Engineer: The target is PhnG, a protein of the bacterial phosphonate C-P lyase system.

Target sequence: MNQERQTWLGLLARANRDYLENIWATYNPGVPIQKLAGPETGLVQLNTQACKASVSFQFGEASCTRCVIAIGKIQGYAVHLGSDLRKAELAAYLDAFLQTAPSHQRELVLHPIRQQLELKKAERDQLTAATSVRFYTTQKT

Starting minibinder: SLIFIFTSRTDEPEYTDIAALLIGEQMIDVLEENGITSISIIRAKVYFRGRLVAEADVYPSFANN

Predicted complex (target, then binder):
Amino acid sequence: MNQERQTWLGLLARANRDYLENIWATYNPGVPIQKLAGPETGLVQLNTQACKASVSFQFGEASCTRCVIAIGKIQGYAVHLGSDLRKAELAAYLDAFLQTAPSHQRELVLHPIRQQLELKKAERDQLTAATSVRFYTTQKT
Amino acid sequence: SLIFIFTSRTDEPEYTDIAALLIGEQMIDVLEENGITSISIIRAKVYFRGRLVAEADVYPSFANN
Repeated sequence: MNQERQTWLGLLARANRDYLENIWATYNPGVPIQKLAGPETGLVQLNTQACKASVSFQFGEASCTRCVIAIGKIQGYAVHLGSDLRKAELAAYLDAFLQTAPSHQRELVLHPIRQQLELKKAERDQLTAATSVRFYTTQKT
Repeated sequence: SLIFIFTSRTDEPEYTDIAALLIGEQMIDVLEENGITSISIIRAKVYFRGRLVAEADVYPSFANN
């Protein structure tokens, strides 16, 4: 898998579901989509090592969701933290779309996601509020 | 180390490695959102039907622009 695709897989996984819905509505070619795997939700166990050599503790649990689709001969893939089955479908559809899209169209899809993530990080850095360190799930959708 | 367990009927070998990286990166985001920024490495492990099939080390990058 090439580096550019790895990058947009990460962006799509972090994107807002409503954004992905709107973008897909714009670019959906209206052709059949094959579901090769999922969408399905799995479990991520969080383990940390309390000391360097020997002890691992389960810190918490999180859900993750993945989807594999095909549009013609092109496979789309998505995986994200959370349990949003539709988000995984949309992200996989867009992965398939982006593989054949020209670079300007890729940027039209991806740039708003980068901007959203940068704004979100900037807001969090300003607030600086300490929160509880205990979590068992990271997202529910 | 982080351990990922996927419950899946189909496993695509080419996607298991990227799943470890993507989940690891997203987990770093979650840890930062909850004020946990002292972790120097996250080891993402992907299991298919109880077998470890992929492992990746992900290095958090905290606010160093």

All structures and binding outcomes here are computed predictions, not measurements.

Could S8I/A19M weaken the interaction with the target?

Analyst: Unlikely; it should strengthen it greatly, and this candidate becomes the running best. In the binder's first strand, Ser8 hydrogen-bonds to target Arg66, whereas Ile8 rests against target Val44. In its helix, Ala19 hardly reaches the target, while the longer Met19 meets target Arg66 and Val79. The binder shifts, gaining backbone hydrogen bonds to target Gln49 and Cys51. Added hydrophobic contact and strand pairing probably help, but neither mutation can be credited alone.

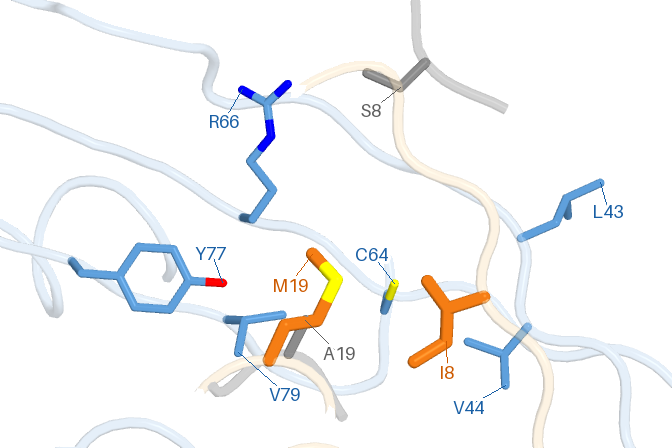
S8I/A19M, with old side chains gray, new ones orange, and target residues, including Val44, Arg66 and Val79, blue. In every panel, a dashed line is a polar contact in that particular model; the description keeps to bonds found in a majority of the models.

Engineer: Choose one label for L2Q/Q26Y: beneficial, detrimental, or neutral.

Analyst: Detrimental, by a large predicted margin. On the binder's strand, Gln2 loses most of leucine's contact with target Ala50. On its helix, Tyr26 lies against target Ala13, Arg14 and Leu81 but lacks glutamine's hydrogen bonds to the target backbone at Val79 and Leu81. The binder moves and its strand tip unpairs. Either mutation could be responsible.

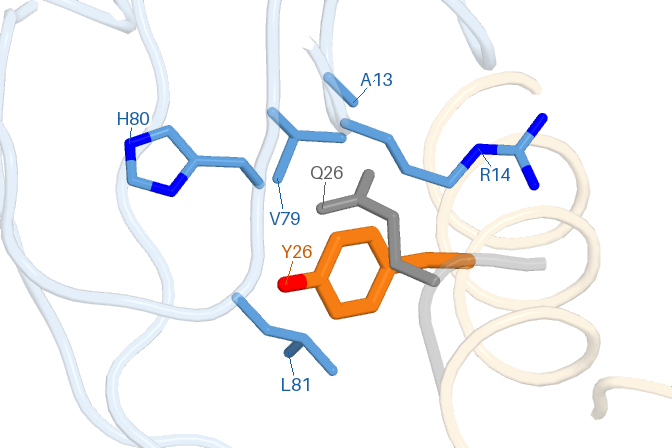
Q26Y beside target Ala13, Arg14, Val79 and Leu81.

Engineer: Does F4H/E32Q leave binding unchanged?

Analyst: Yes, the prediction is about the same. On the binder's strand, His4 keeps phenylalanine's contact with target Thr48 but loses target Phe59. On its helix, Gln32 gives up a salt bridge to target Arg124. Neither lost contact seems essential, and the running best stays.

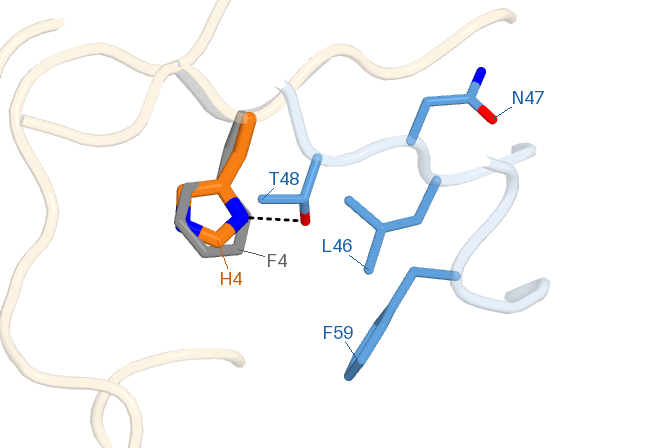
F4H near target Thr48 and Phe59.

Engineer: Could F6V weaken the interaction?

Analyst: Unlikely; binding should be much stronger, and F6V joins the running best. Both side chains at this strand position touch target Val44 and Leu46, so those contacts don't explain the gain. Valine favors strand conformations and may sit more comfortably here; neighboring binder Ile5 now touches target Asn47.

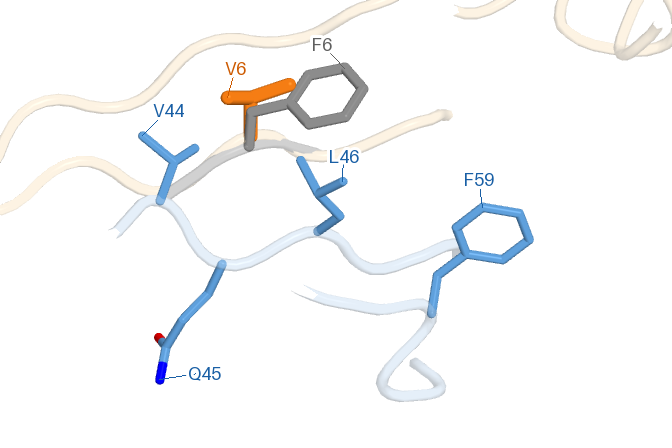
F6V beside target Val44 and Leu46.

Engineer: Is Q26Y/M27V beneficial, detrimental, or neutral?

Analyst: Strongly detrimental, as modelled. Binder Tyr26 again lacks the hydrogen bonds to the target backbone. Next along the helix, binder Met27 lies against target Leu46 and Leu81, whereas Val27 meets target Phe59 as the binder shifts. Binder Leu2 and Phe4 lose contacts too, suggesting that this helix segment helps position the strand.

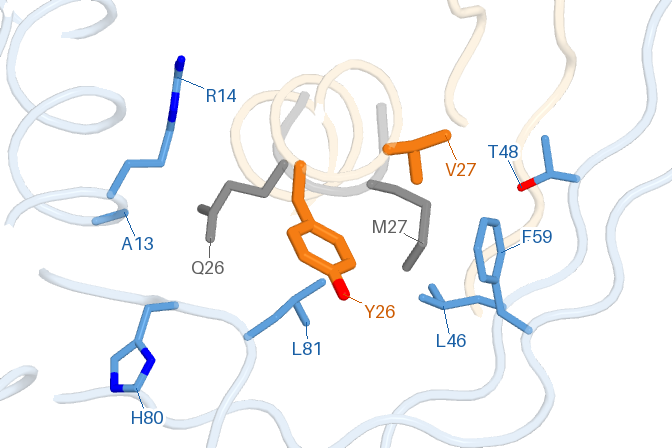
Q26Y/M27V among target Leu46, Phe59 and Leu81.

Engineer: Does I3Q/E32D leave binding unchanged?

Analyst: Yes, little change is expected. Binder residue 3 pairs with target Gln49 through its backbone, which glutamine can do just as isoleucine does. The shorter binder Asp32 loses the salt bridge to target Arg124, again without evident cost.

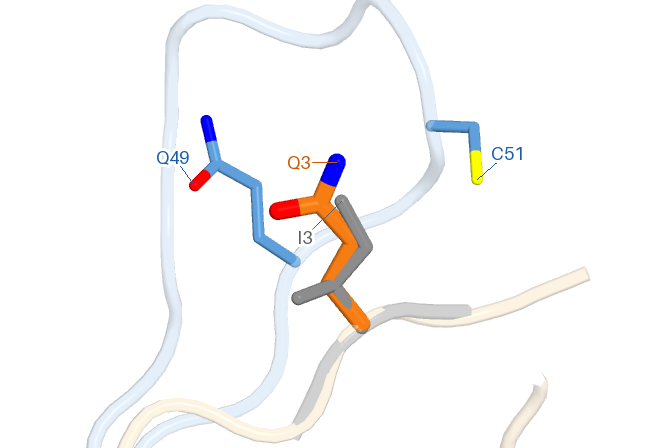
I3Q beside target Gln49 and Cys51.

Engineer: Could Q26V/M27V weaken the interaction?

Analyst: Yes, it is predicted to weaken it greatly. Binder Val26 touches target Leu81, but its side chain cannot hydrogen-bond, and binder Val27 again trades target Leu46 and Leu81 for Phe59. The strand pairing slips by two residues, with binder Ile3 now bonding to target Cys51 instead of Gln49.

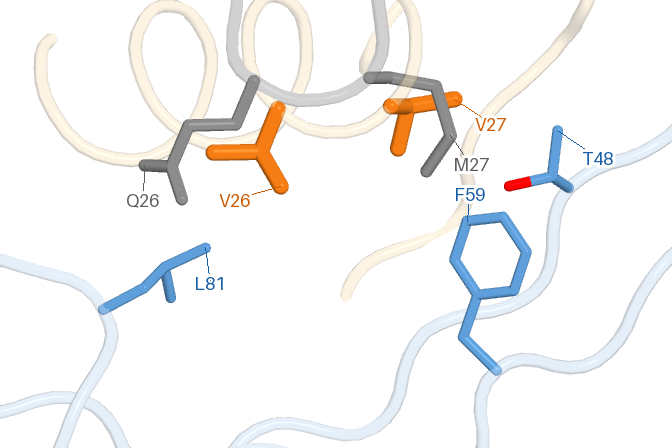
Q26V/M27V near target Thr48, Phe59 and Leu81.

Engineer: Which label fits I3Y/Y15F: beneficial, detrimental, or neutral?

Analyst: Neutral, by prediction. Binder Tyr3 preserves the backbone pairing with target Gln49. In the binder's loop, Phe15 loses tyrosine's hydrogen bond to target Gln75 but still nestles against target Met1, Val68 and Tyr77. The hydroxyl appears dispensable.

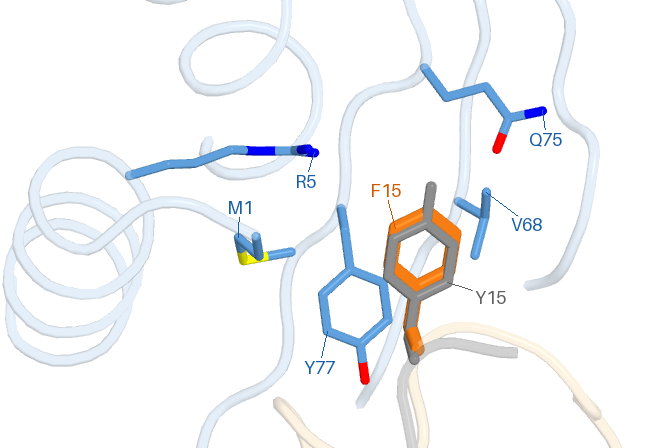
Y15F among target Met1, Val68, Gln75 and Tyr77.

Engineer: Does Q26S leave binding unchanged?

Analyst: No, predicted binding goes down. Binder Ser26 still touches target Leu81 but no longer hydrogen-bonds to the target backbone at Val79 and Leu81. This candidate isolates the position and suggests that polarity is not enough: glutamine has the reach, and its amide can both donate and accept hydrogen bonds.

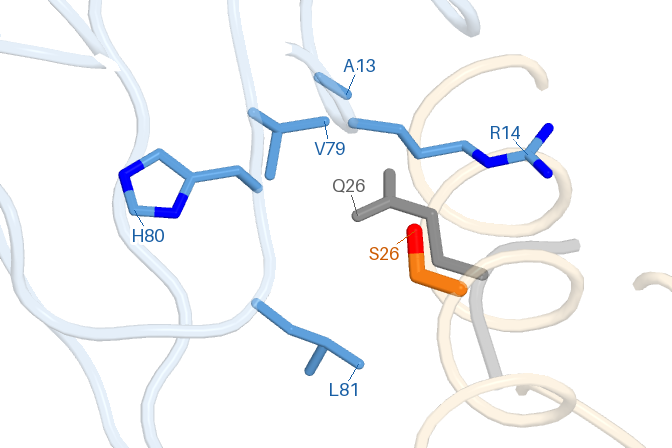
Q26S beside target Val79, His80 and Leu81.

Engineer: Could L2F/E14A weaken the interaction?

Analyst: Unlikely; it should stay similar. Binder Phe2 covers target Ala50 as leucine does and also touches target Gln49. In the binder's loop, Glu14 only grazes target Gln75, so alanine has little to lose.

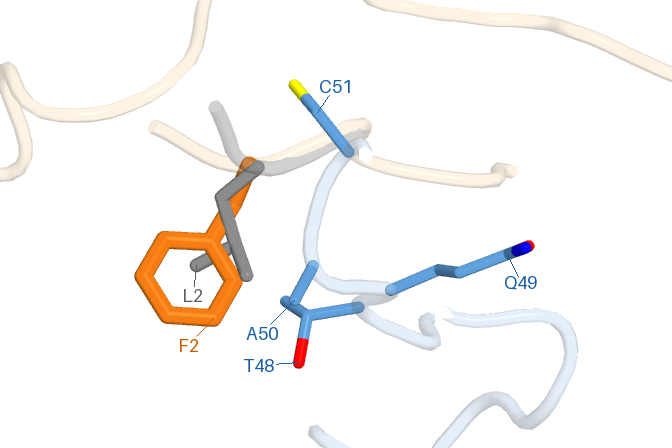
L2F beside target Gln49 and Ala50.

Engineer: Choose a label for I23S/M27Y: beneficial, detrimental, or neutral.

Analyst: Detrimental, with a large computed loss. On the binder's helix, Ile23 sits against target Val79, His80 and Leu81, and Met27 against target Leu46 and Leu81. Their replacements scarcely reach the target, and the binder docks differently. A small polar residue and a rigid ring together probably fit this largely hydrophobic patch poorly.

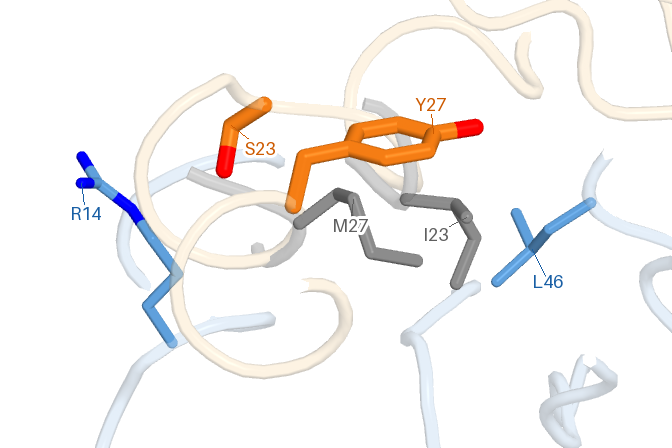
I23S/M27Y near target Arg14 and Leu46.

Engineer: Does R9S/Y15L leave binding unchanged?

Analyst: No, binding is expected to fall. On the binder's strand, Ser9 loses arginine's hydrogen bond to target Gln45. Of tyrosine's partners, binder Leu15 keeps only target Tyr77. An aromatic ring probably spans that surface better, though both mutations may contribute.

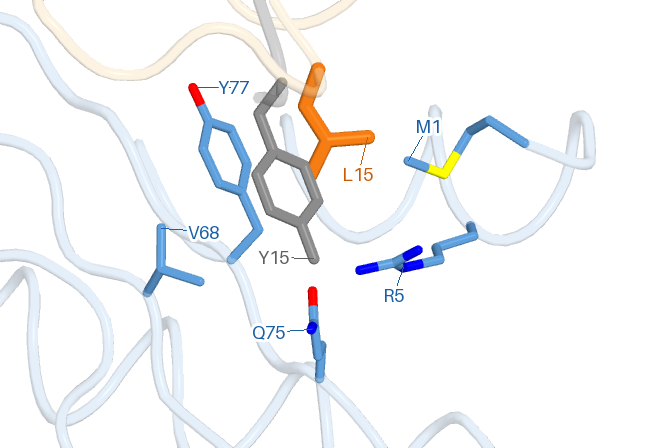
Y15L near target Met1, Val68 and Tyr77.

Engineer: Could F4I/I5E weaken the interaction?

Analyst: Unlikely; modelled binding stays similar. Binder Ile4 lets go of target Leu46 and Thr48 but retains Phe59. Binder Glu5 loses isoleucine's packing yet keeps the backbone bond to target Asn47. Intact strand pairing may explain the tolerance.

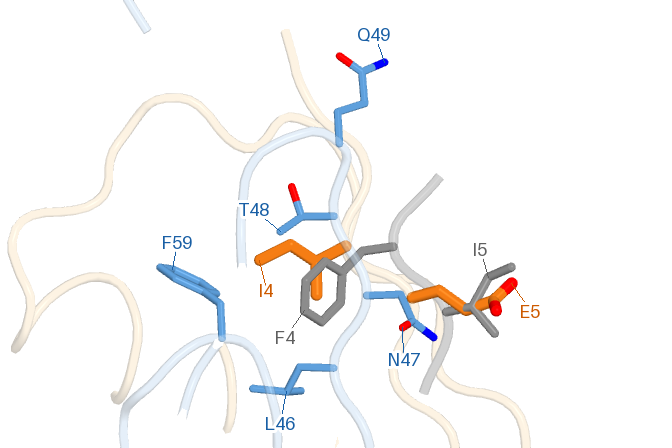
F4I/I5E alongside target Asn47, Gln49 and Phe59.

Engineer: Is I8V beneficial, detrimental, or neutral?

Analyst: Neutral in the prediction. Binder Val8, like isoleucine, leans on target Val44, so a slightly smaller branched hydrophobic residue seems sufficient. The running best keeps its Ile8.

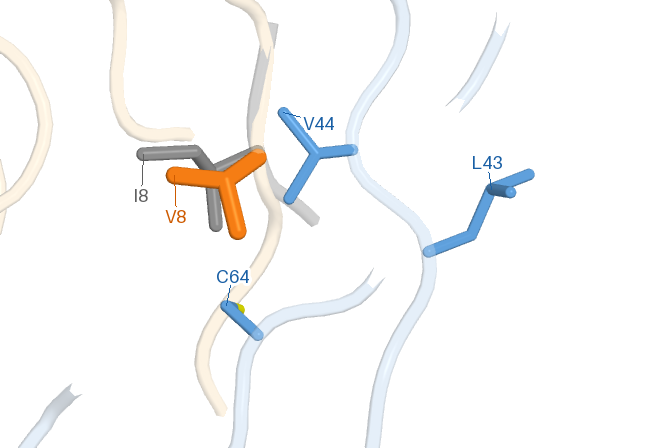
I8V near target Leu43, Val44 and Cys64.

Engineer: Does I3Q/R9E leave binding unchanged?

Analyst: Yes, it should be about the same. Binder Gln3 stays paired with target Gln49, while binder Glu9 loses the hydrogen bond to target Gln45. That bond thus seems expendable, making Y15L the likelier cause of the drop with R9S/Y15L.

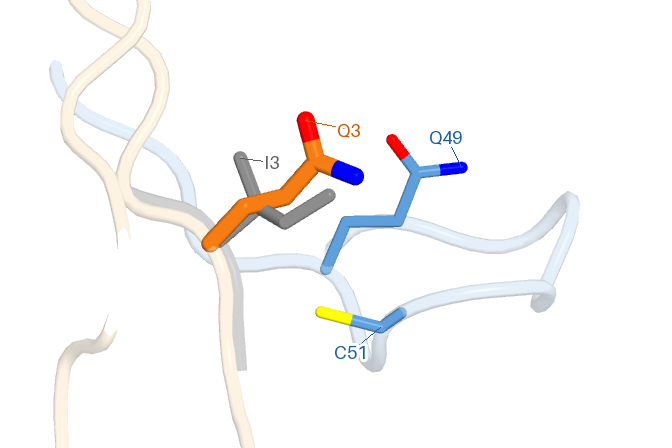
I3Q next to target Gln49 and Cys51.

Engineer: Could F4L/D11P weaken the interaction?

Analyst: Unlikely; it should strengthen it, and both mutations enter the running best. Binder Leu4 retains only target Phe59. In the binder's loop, Asp11 sits near the similarly negative target Glu40, whereas Pro11 rests against target Arg66. Proline may ease repulsion and stiffen the loop, but binder Glu12 now approaches that same glutamate, and neither mutation is isolated.

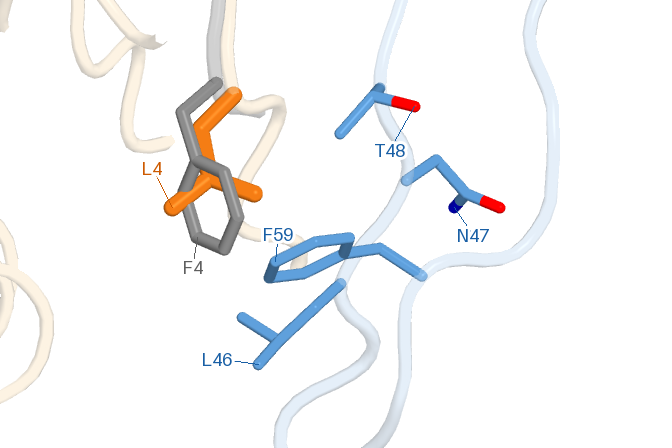
F4L near target Leu46, Thr48 and Phe59.

Engineer: Which label fits L4Q/T7N: beneficial, detrimental, or neutral?

Analyst: Detrimental, with far weaker predicted binding. Binder Gln4 leaves target Phe59 for Val44 and Leu46, and binder Asn7 loses threonine's backbone bond to target Gln45. The strand slides by two residues, pairing binder Ile3 with target Asn47. Losing a hydrophobic side chain, a strand-favoring threonine, or both may unsettle the alignment.

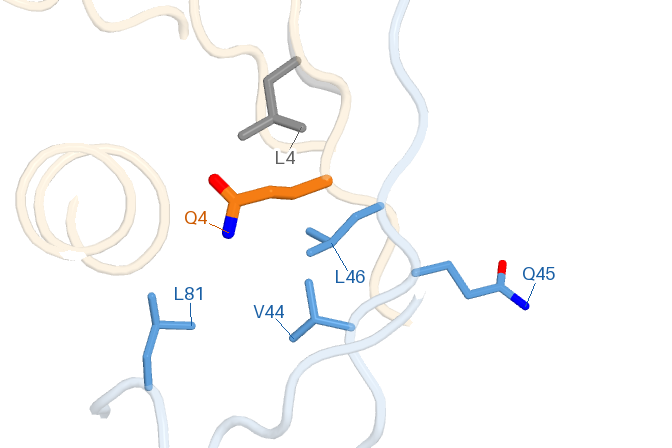
L4Q near target Val44, Gln45 and Leu46.

Engineer: Which candidate is best overall?

Analyst: The one carrying F4L/F6V/S8I/D11P/A19M. It is predicted to bind far better than the start, with a confidently modelled interface.

Its sequence: SLILIVTIRTPEPEYTDIMALLIGEQMIDVLEENGITSISIIRAKVYFRGRLVAEADVYPSFANN

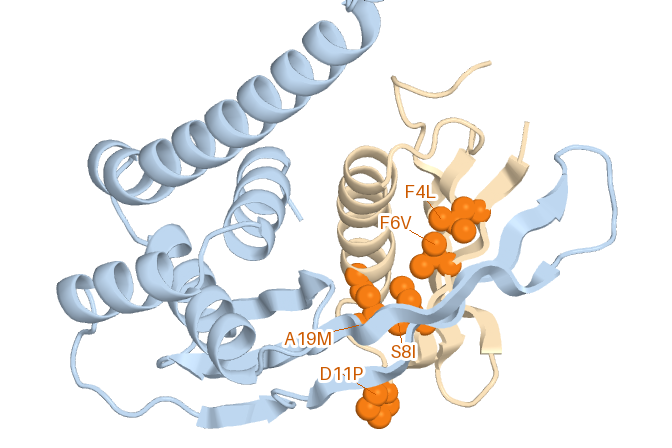
The final complex, with the target pale blue, the binder pale orange, and side chains that differ from the start as orange spheres.

Engineer: What does this target want from a binder?

Analyst: The predictions favor a strand whose positions 1, 3, 5 and 7 pair with the target backbone at Cys51, Gln49, Asn47 and Gln45. Between them, modest hydrophobic side chains fit: leucine at 4 against target Phe59, valine rather than phenylalanine at 6 against target Leu46, and isoleucine or valine at 8 against target Val44.

In the binder's loop, they favor an aromatic ring at 15 and possibly proline at 11. On its helix, they favor Gln26 for hydrogen bonds to the target backbone, Ile23 and Met27 around target Leu81, and perhaps methionine at 19. Binder positions 3, 5, 9, 14 and 32 tolerate the substitutions tried.

They argue against replacing binder Gln26, and against combinations that strip the helix of its hydrophobic contacts or let the strand slip out of alignment.